User: The target is bacterial translation initiation factor IF-1.

Target sequence: MAKEEPITVQAVVKEALPNAMFRVELENGHQILAHISGKMRMNYIRITPGDTITVEMSPYDLTRCRIVFRGEPRRKPGDPAGGGRPRPRRR

Starting nanobody, numbered sequentially along the chain: EVQLVESGGGLVQPGRSLTLSCAASGSTLSSAPVGWYRQAPGKQRELVAAIIGSLGLYADSVKGRFTISRDNAKNSIYLQMNSLRPEDTALYYCARKKSSESPEFYWGQGTQVTVSS

Predicted structure:
């Protein structure tokens, strides 16, 4: 078993809120509050409404999550924090 | 005031199945987010599954093997655990927050699951 990895899920950004917070919508239409991860903030990753994101559910507050990745993880199951993307440009 | 009672644990062989139940009293679980957590000896408690409305979410280590579901008529949440492995051995708890603004949770007492060949 992998070490204590958080539950991750895809969501869609619905609204930007103050203080780097966002309202995001899960696939069943439920909305929860999300904050951007420190790594994404430090790297100036911009999140806008309509973006598909990967969030980590807070085990301490199931009404909140943390945005850890912009976009979809790789098609095969993998580490959402470290997943690479096929990019022909990288050749 | 609010009580959560887990049941359904036991000793089973690897590859077998168990269904855990979390029955609530004192408050309806209706649409509230509920989590199933587990804690193995000497380890931190970890969230393994959550249900938000009707949507089940799962840790990677249990995805495809565990299914969380809600039965509002019985005010209960279930965790179906299939293809059990020795590493699933733990004390399993259900929990929900006391309110959206409170850092505290209602926790059950837990039900032990032991998977051993």
């Amino acid at each position: 078993m992998a070490k204590e990895e958080p539950i991750t899920v895809q969501a869609v950004v619905k609204e930007a809120l103050p203080n780097a917070m966002f309202r995001v919508e899960l696939e069943n239409g439920h909305q929860i509050l999300a904050h951007i991860s420190g790594k994404m903030r430090m790297n100036y990753i911009r999140i806008t409404p309509g973006d598909t994101i990967t969030v980590e559910m807070s085990p301490y507050d199931l009404t909140r999550c943390r945005i850890v990745f912009r976009g979809e993880p790789r098609r095969k199951p993998g580490d959402p924090a470290g997943g690479g993307r096929p990019r022909p440009r990288r050749r | 005031e609010v009580q959560l009672v887990e049941s359904g644990g036991g000793l089973v062989q690897p590859g077998r199945s168990l269904t855990l139940s979390c029955a609530a009293s004192g408050s309806t679980l209706s649409s509230a987010p509920v989590g199933w957590y587990r804690q193995a000896p000497g380890k931190q408690r970890e969230l393994v599954a959550a249900i938000i409305g009707s949507l089940g979410l799962y840790a990677d280590s249990v995805k495809g093997r565990f299914t969380i579901s809600r039965d509002n008529a019985k005010n209960s949440i279930y965790l179906q655990m299939n293809s059990l492995r020795p590493e699933d051995t733990a004390l399993y708890y259900c929990a929900r927050k006391k309110s959206s603004e409170s850092p505290e949770f209602y926790w059950g007492q837990g039900t032990q699951v032991t998977v051993s060949s």

Every structure and binding verdict here comes from computation, not from experiment.

What does P33D do in the binder's CDR1?

Reply: It ranks lower than the starting design, which remains the incumbent. The binder's Pro33 rests against the target's Leu62, and aspartate replaces that nonpolar ring with a charge. The variant cannot be placed reliably on the target, so there are no new contacts to explain the drop.

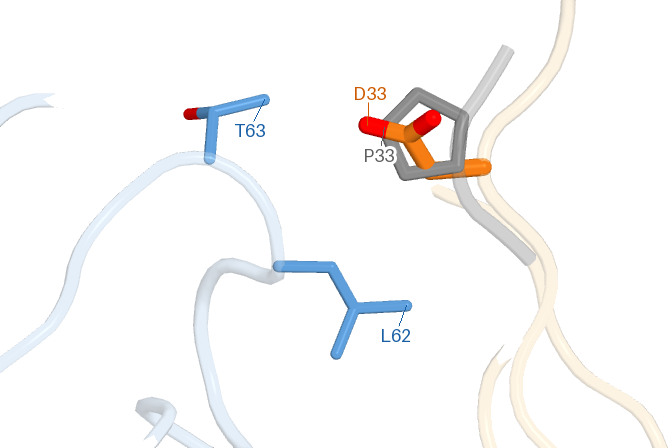
P33D is shown with the old side chain in gray, the new one in orange, and the target's Leu62 and Thr63 in blue. Throughout, dashed lines are the polar contacts of just the one model drawn; the description keeps to bonds found in a majority of the models.

User: What about S54H with L55Y in CDR2?

Reply: Predicted affinity falls. The binder's Leu55 lies across the target's Leu26, Glu27 and Asn28, while its Ser54 only grazes that asparagine. Two aromatic rings may be hard to fit against this edge, but the variant has no dependable pose, and neither substitution can be blamed alone.

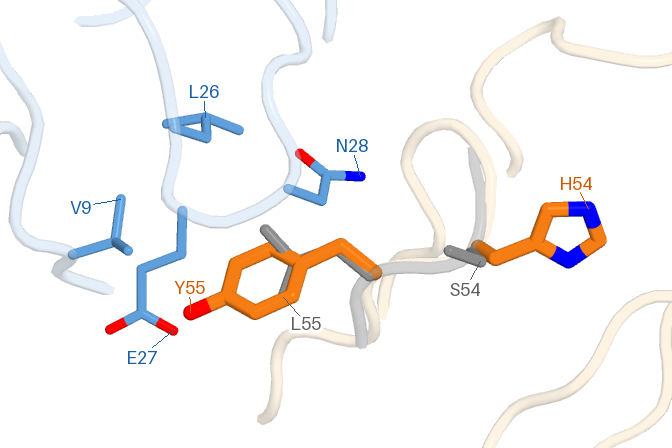
L55Y and S54H appear beside the target's Val9, Leu26, Glu27 and Asn28.

User: How do K97L and F105L fare together in CDR3?

Reply: The pair comes out behind in the prediction. In the incumbent, Lys97 forms a salt bridge with the target's Asp61, and the binder's Phe105 leans on the target's Tyr60. Leucines offer neither the charge nor the aromatic ring, which may weaken the hold on this target loop, although the variant's placement is too uncertain to confirm it.

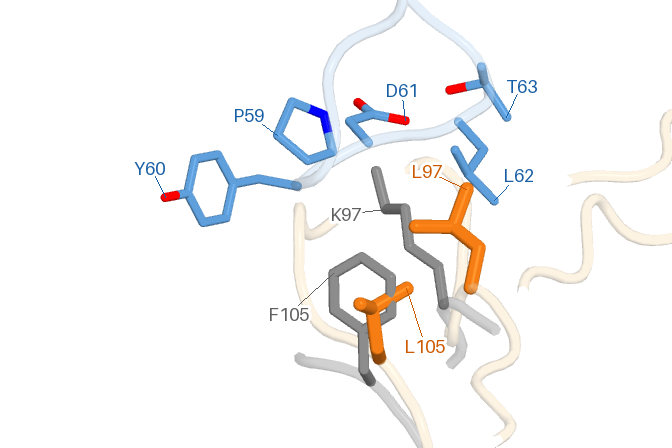
K97L and F105L are laid onto the earlier design's pose, with target residues Pro59 through Thr63.

User: And I52P with S54G?

Reply: Together they are predicted to be harmless, and the incumbent stays. The binder's Ile52 touches the target's Leu26 and His30, and its backbone hydrogen-bonds to the target's Asn28. Proline meets the target's Met57 and Leu62 instead, while the binder's Gly54 remains as peripheral as the serine.

Elsewhere, the binder's Phe105 gains contact with the target's Leu62, and its Lys97 loses packing against the target's Asp61. The gains and losses may roughly cancel.

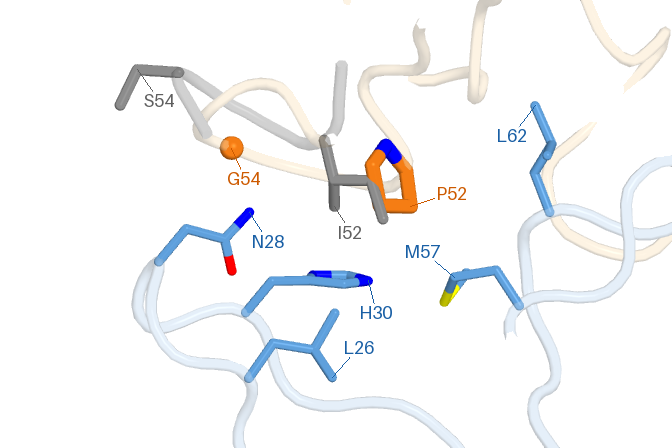
I52P and S54G are drawn with the target's Leu26, Asn28, His30, Met57 and Leu62.

User: What happens with A59V in CDR2?

Reply: It ranks higher and becomes the incumbent. The binder's Ala59 scarcely reaches the target's Ile7, whereas the larger, branched valine packs against the target's Glu5. That glutamate also gains hydrogen bonds from the binder's framework, through Ser61 and the backbone of Asp60. The extra bulk plausibly helps settle the target's N-terminal segment against the nanobody.

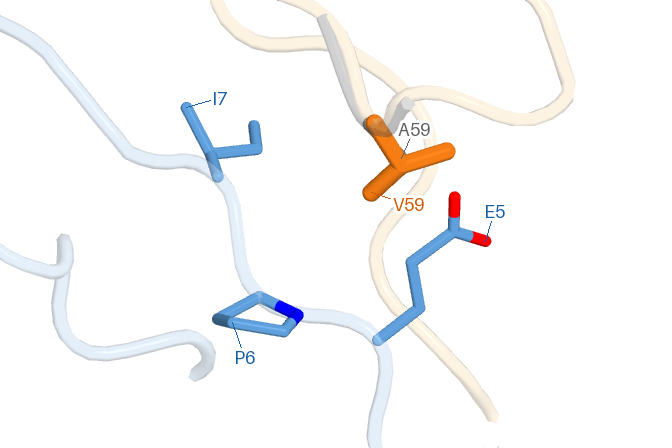
A59V is shown next to the target's Glu5, Pro6 and Ile7.

User: With Val59 in the binder, what does K97Q do?

Reply: Predicted affinity rises, and the substitution is carried forward. Glutamine gives up lysine's salt bridge to the target's Asp61, but still lies against that residue and hydrogen-bonds both to it and to the backbone of the target's Leu62. An amide can donate and accept hydrogen bonds, which may suit this loop better than a positive charge does.

Packing also spreads, with the binder's Val59, Pro103 and Phe105 meeting the target's Ile7, Asp61 and Leu62, respectively.

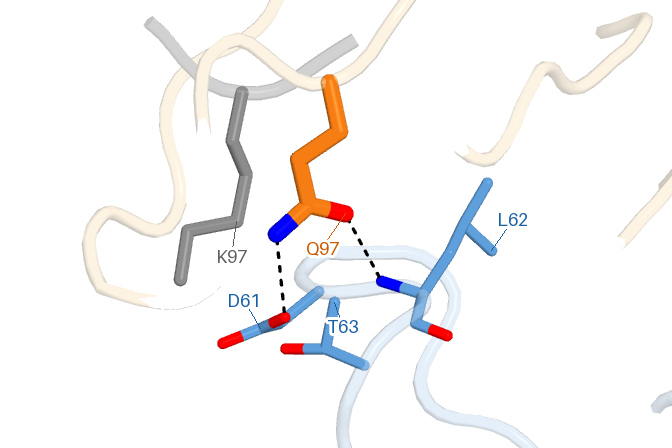
K97Q appears with the target's Asp61, Leu62 and Thr63.

User: How about A50M with S54D in CDR2?

Reply: This pair is predicted to boost binding, and both substitutions join the incumbent. The binder's Ala50 contacts only the target's Leu62, but methionine extends across the target's Ile7, Met57 and Leu62. The binder's Asp54, like the serine before it, just brushes the target's Asn28. A long, flexible side chain covering a hydrophobic patch is the likelier explanation, though this variant does not separate the two changes.

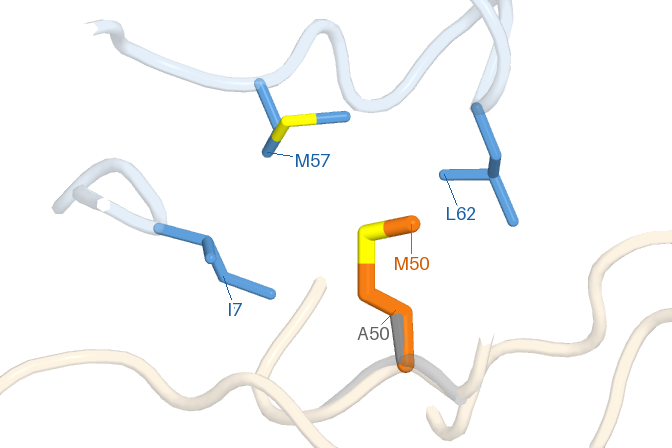
A50M is drawn among the target's Ile7, Met57 and Leu62.

User: What if M50A and V59A restore both alanines?

Reply: That variant ranks lower. Binder position 50 keeps the target's Leu62 but loses its Ile7 and Met57, and binder position 59 retreats to a glancing touch on that isoleucine. The binder's Ser61 also loses its hydrogen bonds to the target's Glu5. The larger side chains evidently matter as a pair, even with the binder's Asp54 retained.

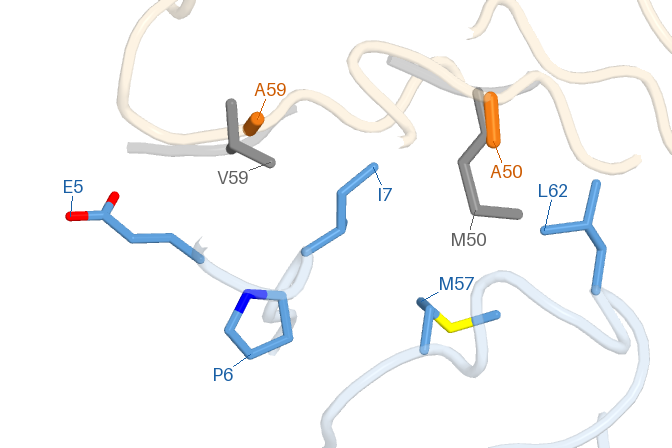
M50A and V59A are shown with the target's Glu5, Pro6, Ile7, Met57 and Leu62.

User: What is the effect of P103Q in CDR3?

Reply: Predicted affinity is about unchanged, so the incumbent keeps Pro103. The proline skims the target's Tyr60 and Asp61, and glutamine makes fuller contact with the aspartate. It forms no hydrogen bond there, and the added packing seems to count for little.

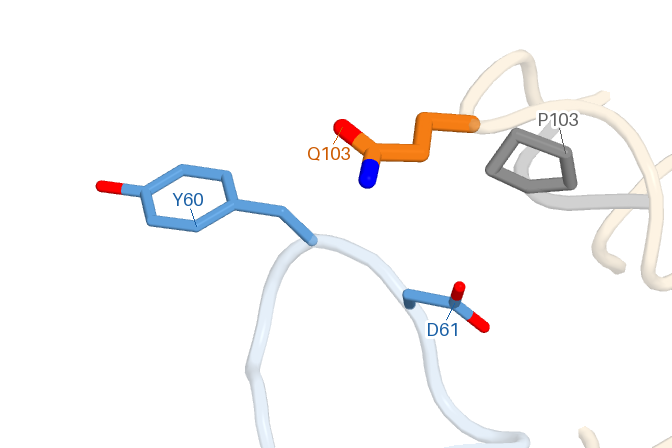
P103Q appears beside the target's Tyr60 and Asp61.

User: And P33V?

Reply: It ranks level with the incumbent and is not adopted. The binder's Pro33 now touches both Leu62 and Thr63 of the target, while valine, another compact nonpolar residue, keeps only the leucine. The threonine contact therefore looks dispensable.

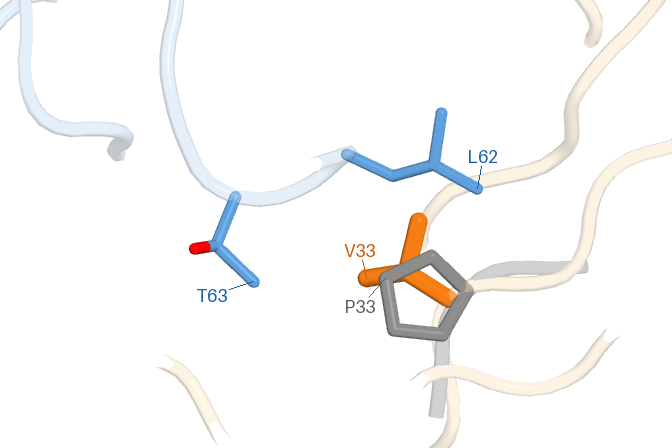
P33V is drawn with the target's Leu62 and Thr63.

User: How does M50F with V59I compare?

Reply: The combination is predicted to be harmful. Phenylalanine meets the same target residues as methionine, namely Ile7, Met57 and Leu62, and isoleucine keeps valine's contacts with the target's Glu5 and Ile7. The binder's Glu46, however, now sits near that glutamate, bringing like charges together. Repulsion or the added bulk could be responsible, and the substitutions cannot be judged separately here.

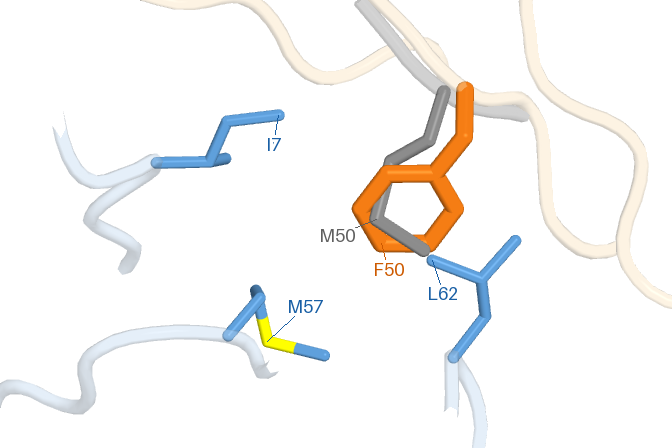
M50F is shown against the target's Ile7, Met57 and Leu62.

User: What does Y58F do in CDR2?

Reply: It is predicted to be harmless, and the incumbent stands. The binder's Tyr58 hardly reaches the target's Ile7, and phenylalanine makes only faint contact with the target's Ile7 and Thr8. The lost hydroxyl has no hydrogen bond to the target, which probably explains the indifference.

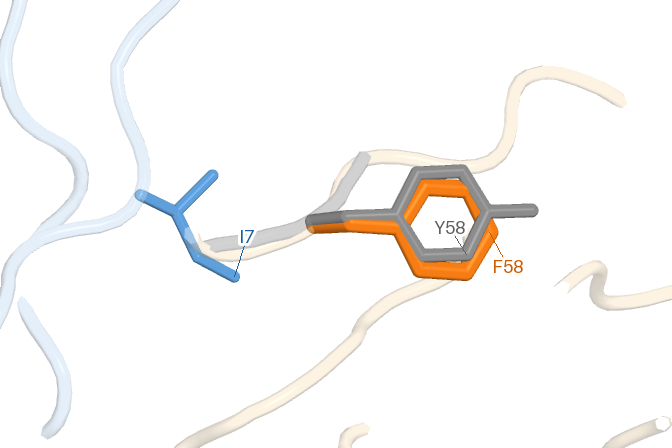
Y58F appears near the target's Ile7.

User: What about Q97L?

Reply: Predicted affinity falls. Leucine still rests on the target's Asp61, but it cannot reproduce glutamine's hydrogen bonds to that residue and to the backbone of the target's Leu62. Since the two side chains are similar in size and nothing else is substituted, this points to the polar amide as the useful feature.

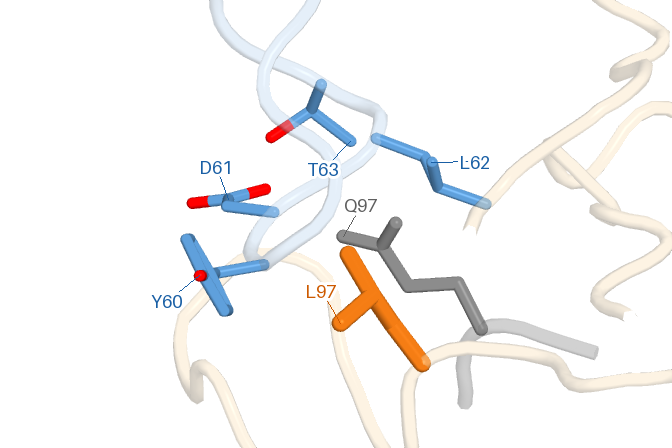
Q97L is drawn with the target's Tyr60, Asp61, Leu62 and Thr63.

User: And V59A combined with Q97P?

Reply: This variant comes out behind in the prediction. Proline touches the target's Leu62 and Thr63 but makes none of glutamine's hydrogen bonds, and alanine loses valine's packing on the target's Glu5 and Ile7.

The binder's Tyr37 gains packing on the target's Pro59, but its Pro33 and Met50 lose the target's Thr63 and Ile7, respectively, and its Ser61 loses a backbone hydrogen bond to the target's Glu5. Two parts of the interface seem to loosen at once.

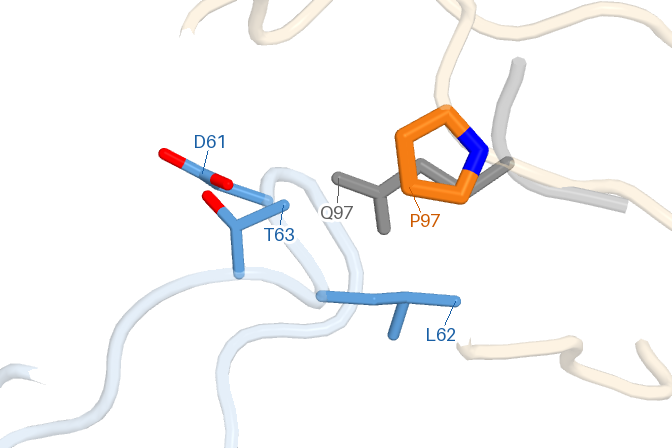
Q97P is shown beside the target's Asp61, Leu62 and Thr63.

User: How do M50A and F105L do together?

Reply: They are predicted to diminish binding. Alanine withdraws from the target's Met57 and Leu62 and only grazes its Ile7. Leucine keeps phenylalanine's contact with the target's Tyr60 but misses its Leu62. The binder's Ile52 picks up the target's Met57, while its Pro33 loses the target's Thr63. Both substitutions take cover away from the same target leucine, a plausible shared cause.

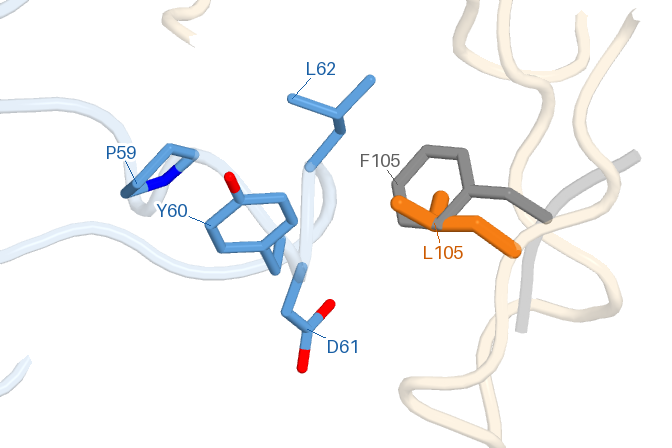
F105L appears with the target's Pro59, Tyr60, Asp61 and Leu62.

User: What happens with M50D and I52S?

Reply: The variant ranks far lower. The incumbent's Met50 covers the target's Ile7, Met57 and Leu62, and its Ile52 lies against the target's His30. No trustworthy bound arrangement emerges for the variant. Burying a carboxylate among hydrophobic residues is generally costly, and serine offers little packing surface, so both changes may contribute.

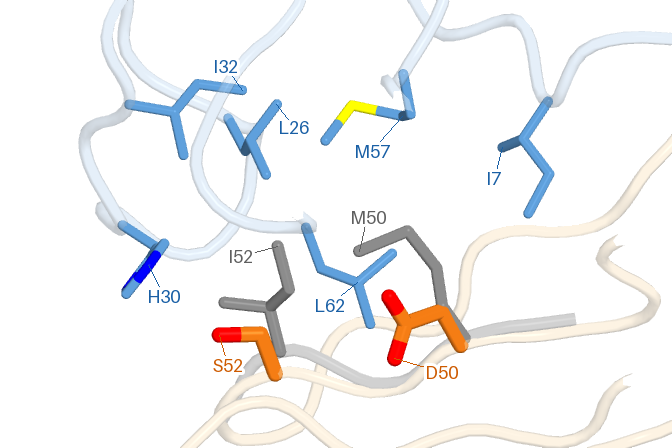
M50D and I52S are laid onto the earlier design's pose, with the target's Ile7, Leu26, His30, Ile32, Met57 and Leu62.

User: What does M50F do by itself?

Reply: It is predicted to be harmful even without V59I. The ring reaches the target's Ile7, Met57 and Leu62 just as methionine does, but the binder's Leu57 loses its contact with that isoleucine. A rigid ring may disturb neighboring packing where a flexible chain can adapt, suggesting that shape matters here as well as hydrophobicity.

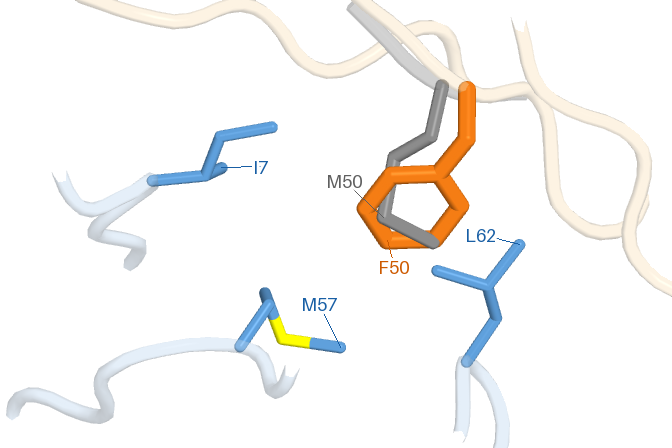
M50F is drawn among the target's Ile7, Met57 and Leu62.

User: And P33D on the present incumbent?

Reply: Here it ranks about the same, and the binder keeps Pro33. Like valine, aspartate holds on to the target's Leu62 and loses its Thr63. The same substitution ranks lower in the starting design, and the contacts do not explain the difference. Perhaps the interactions added elsewhere make this position more tolerant.

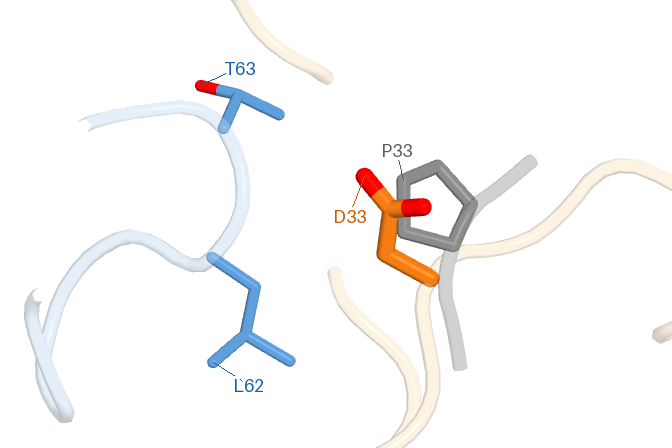
P33D is shown next to the target's Leu62 and Thr63.

User: Which design ranks highest overall?

Reply: It is the incumbent carrying A50M, S54D, A59V and K97Q. It ranks far higher than the start, and its predicted interface is moderately confident.

Final sequence: EVQLVESGGGLVQPGRSLTLSCAASGSTLSSAPVGWYRQAPGKQRELVAMIIGDLGLYVDSVKGRFTISRDNAKNSIYLQMNSLRPEDTALYYCARQKSSESPEFYWGQGTQVTVSS

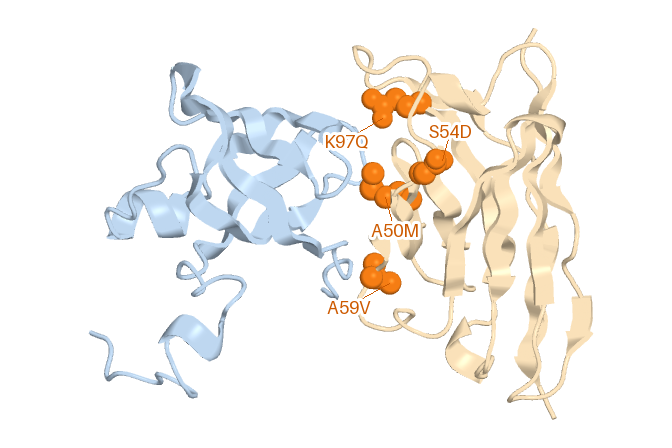
The whole final complex shows the target in pale blue and the binder in pale orange, with side chains that differ from the start as orange spheres.

User: What does this target want from a binder?

Reply: The predictions favor flexible hydrophobic cover over the target's Ile7, Met57 and Leu62, with methionine the best residue tried at binder position 50. They favor valine at binder position 59, where it meets the target's Glu5 and Ile7 alongside hydrogen bonds from the binder's Asp60 and Ser61. At binder position 97 they prefer glutamine, whose amide engages the target's Asp61 and Leu62 backbone.

Around these, the binder's Phe105 spans the target's Tyr60 and Leu62, and its Ile52 and Leu55 line the target's stretch from Leu26 to His30, though these are only substituted in pairs. The binder's Tyr37, Leu47 and Leu57 also make contacts but are never varied. Binder positions 58 and 103 tolerate the changes tried, as does 33 in the final design.

The predictions argue against phenylalanine at binder position 50 and leucine at 97. They also disfavor combinations that put alanine or aspartate at 50, or that shrink 59 back to alanine.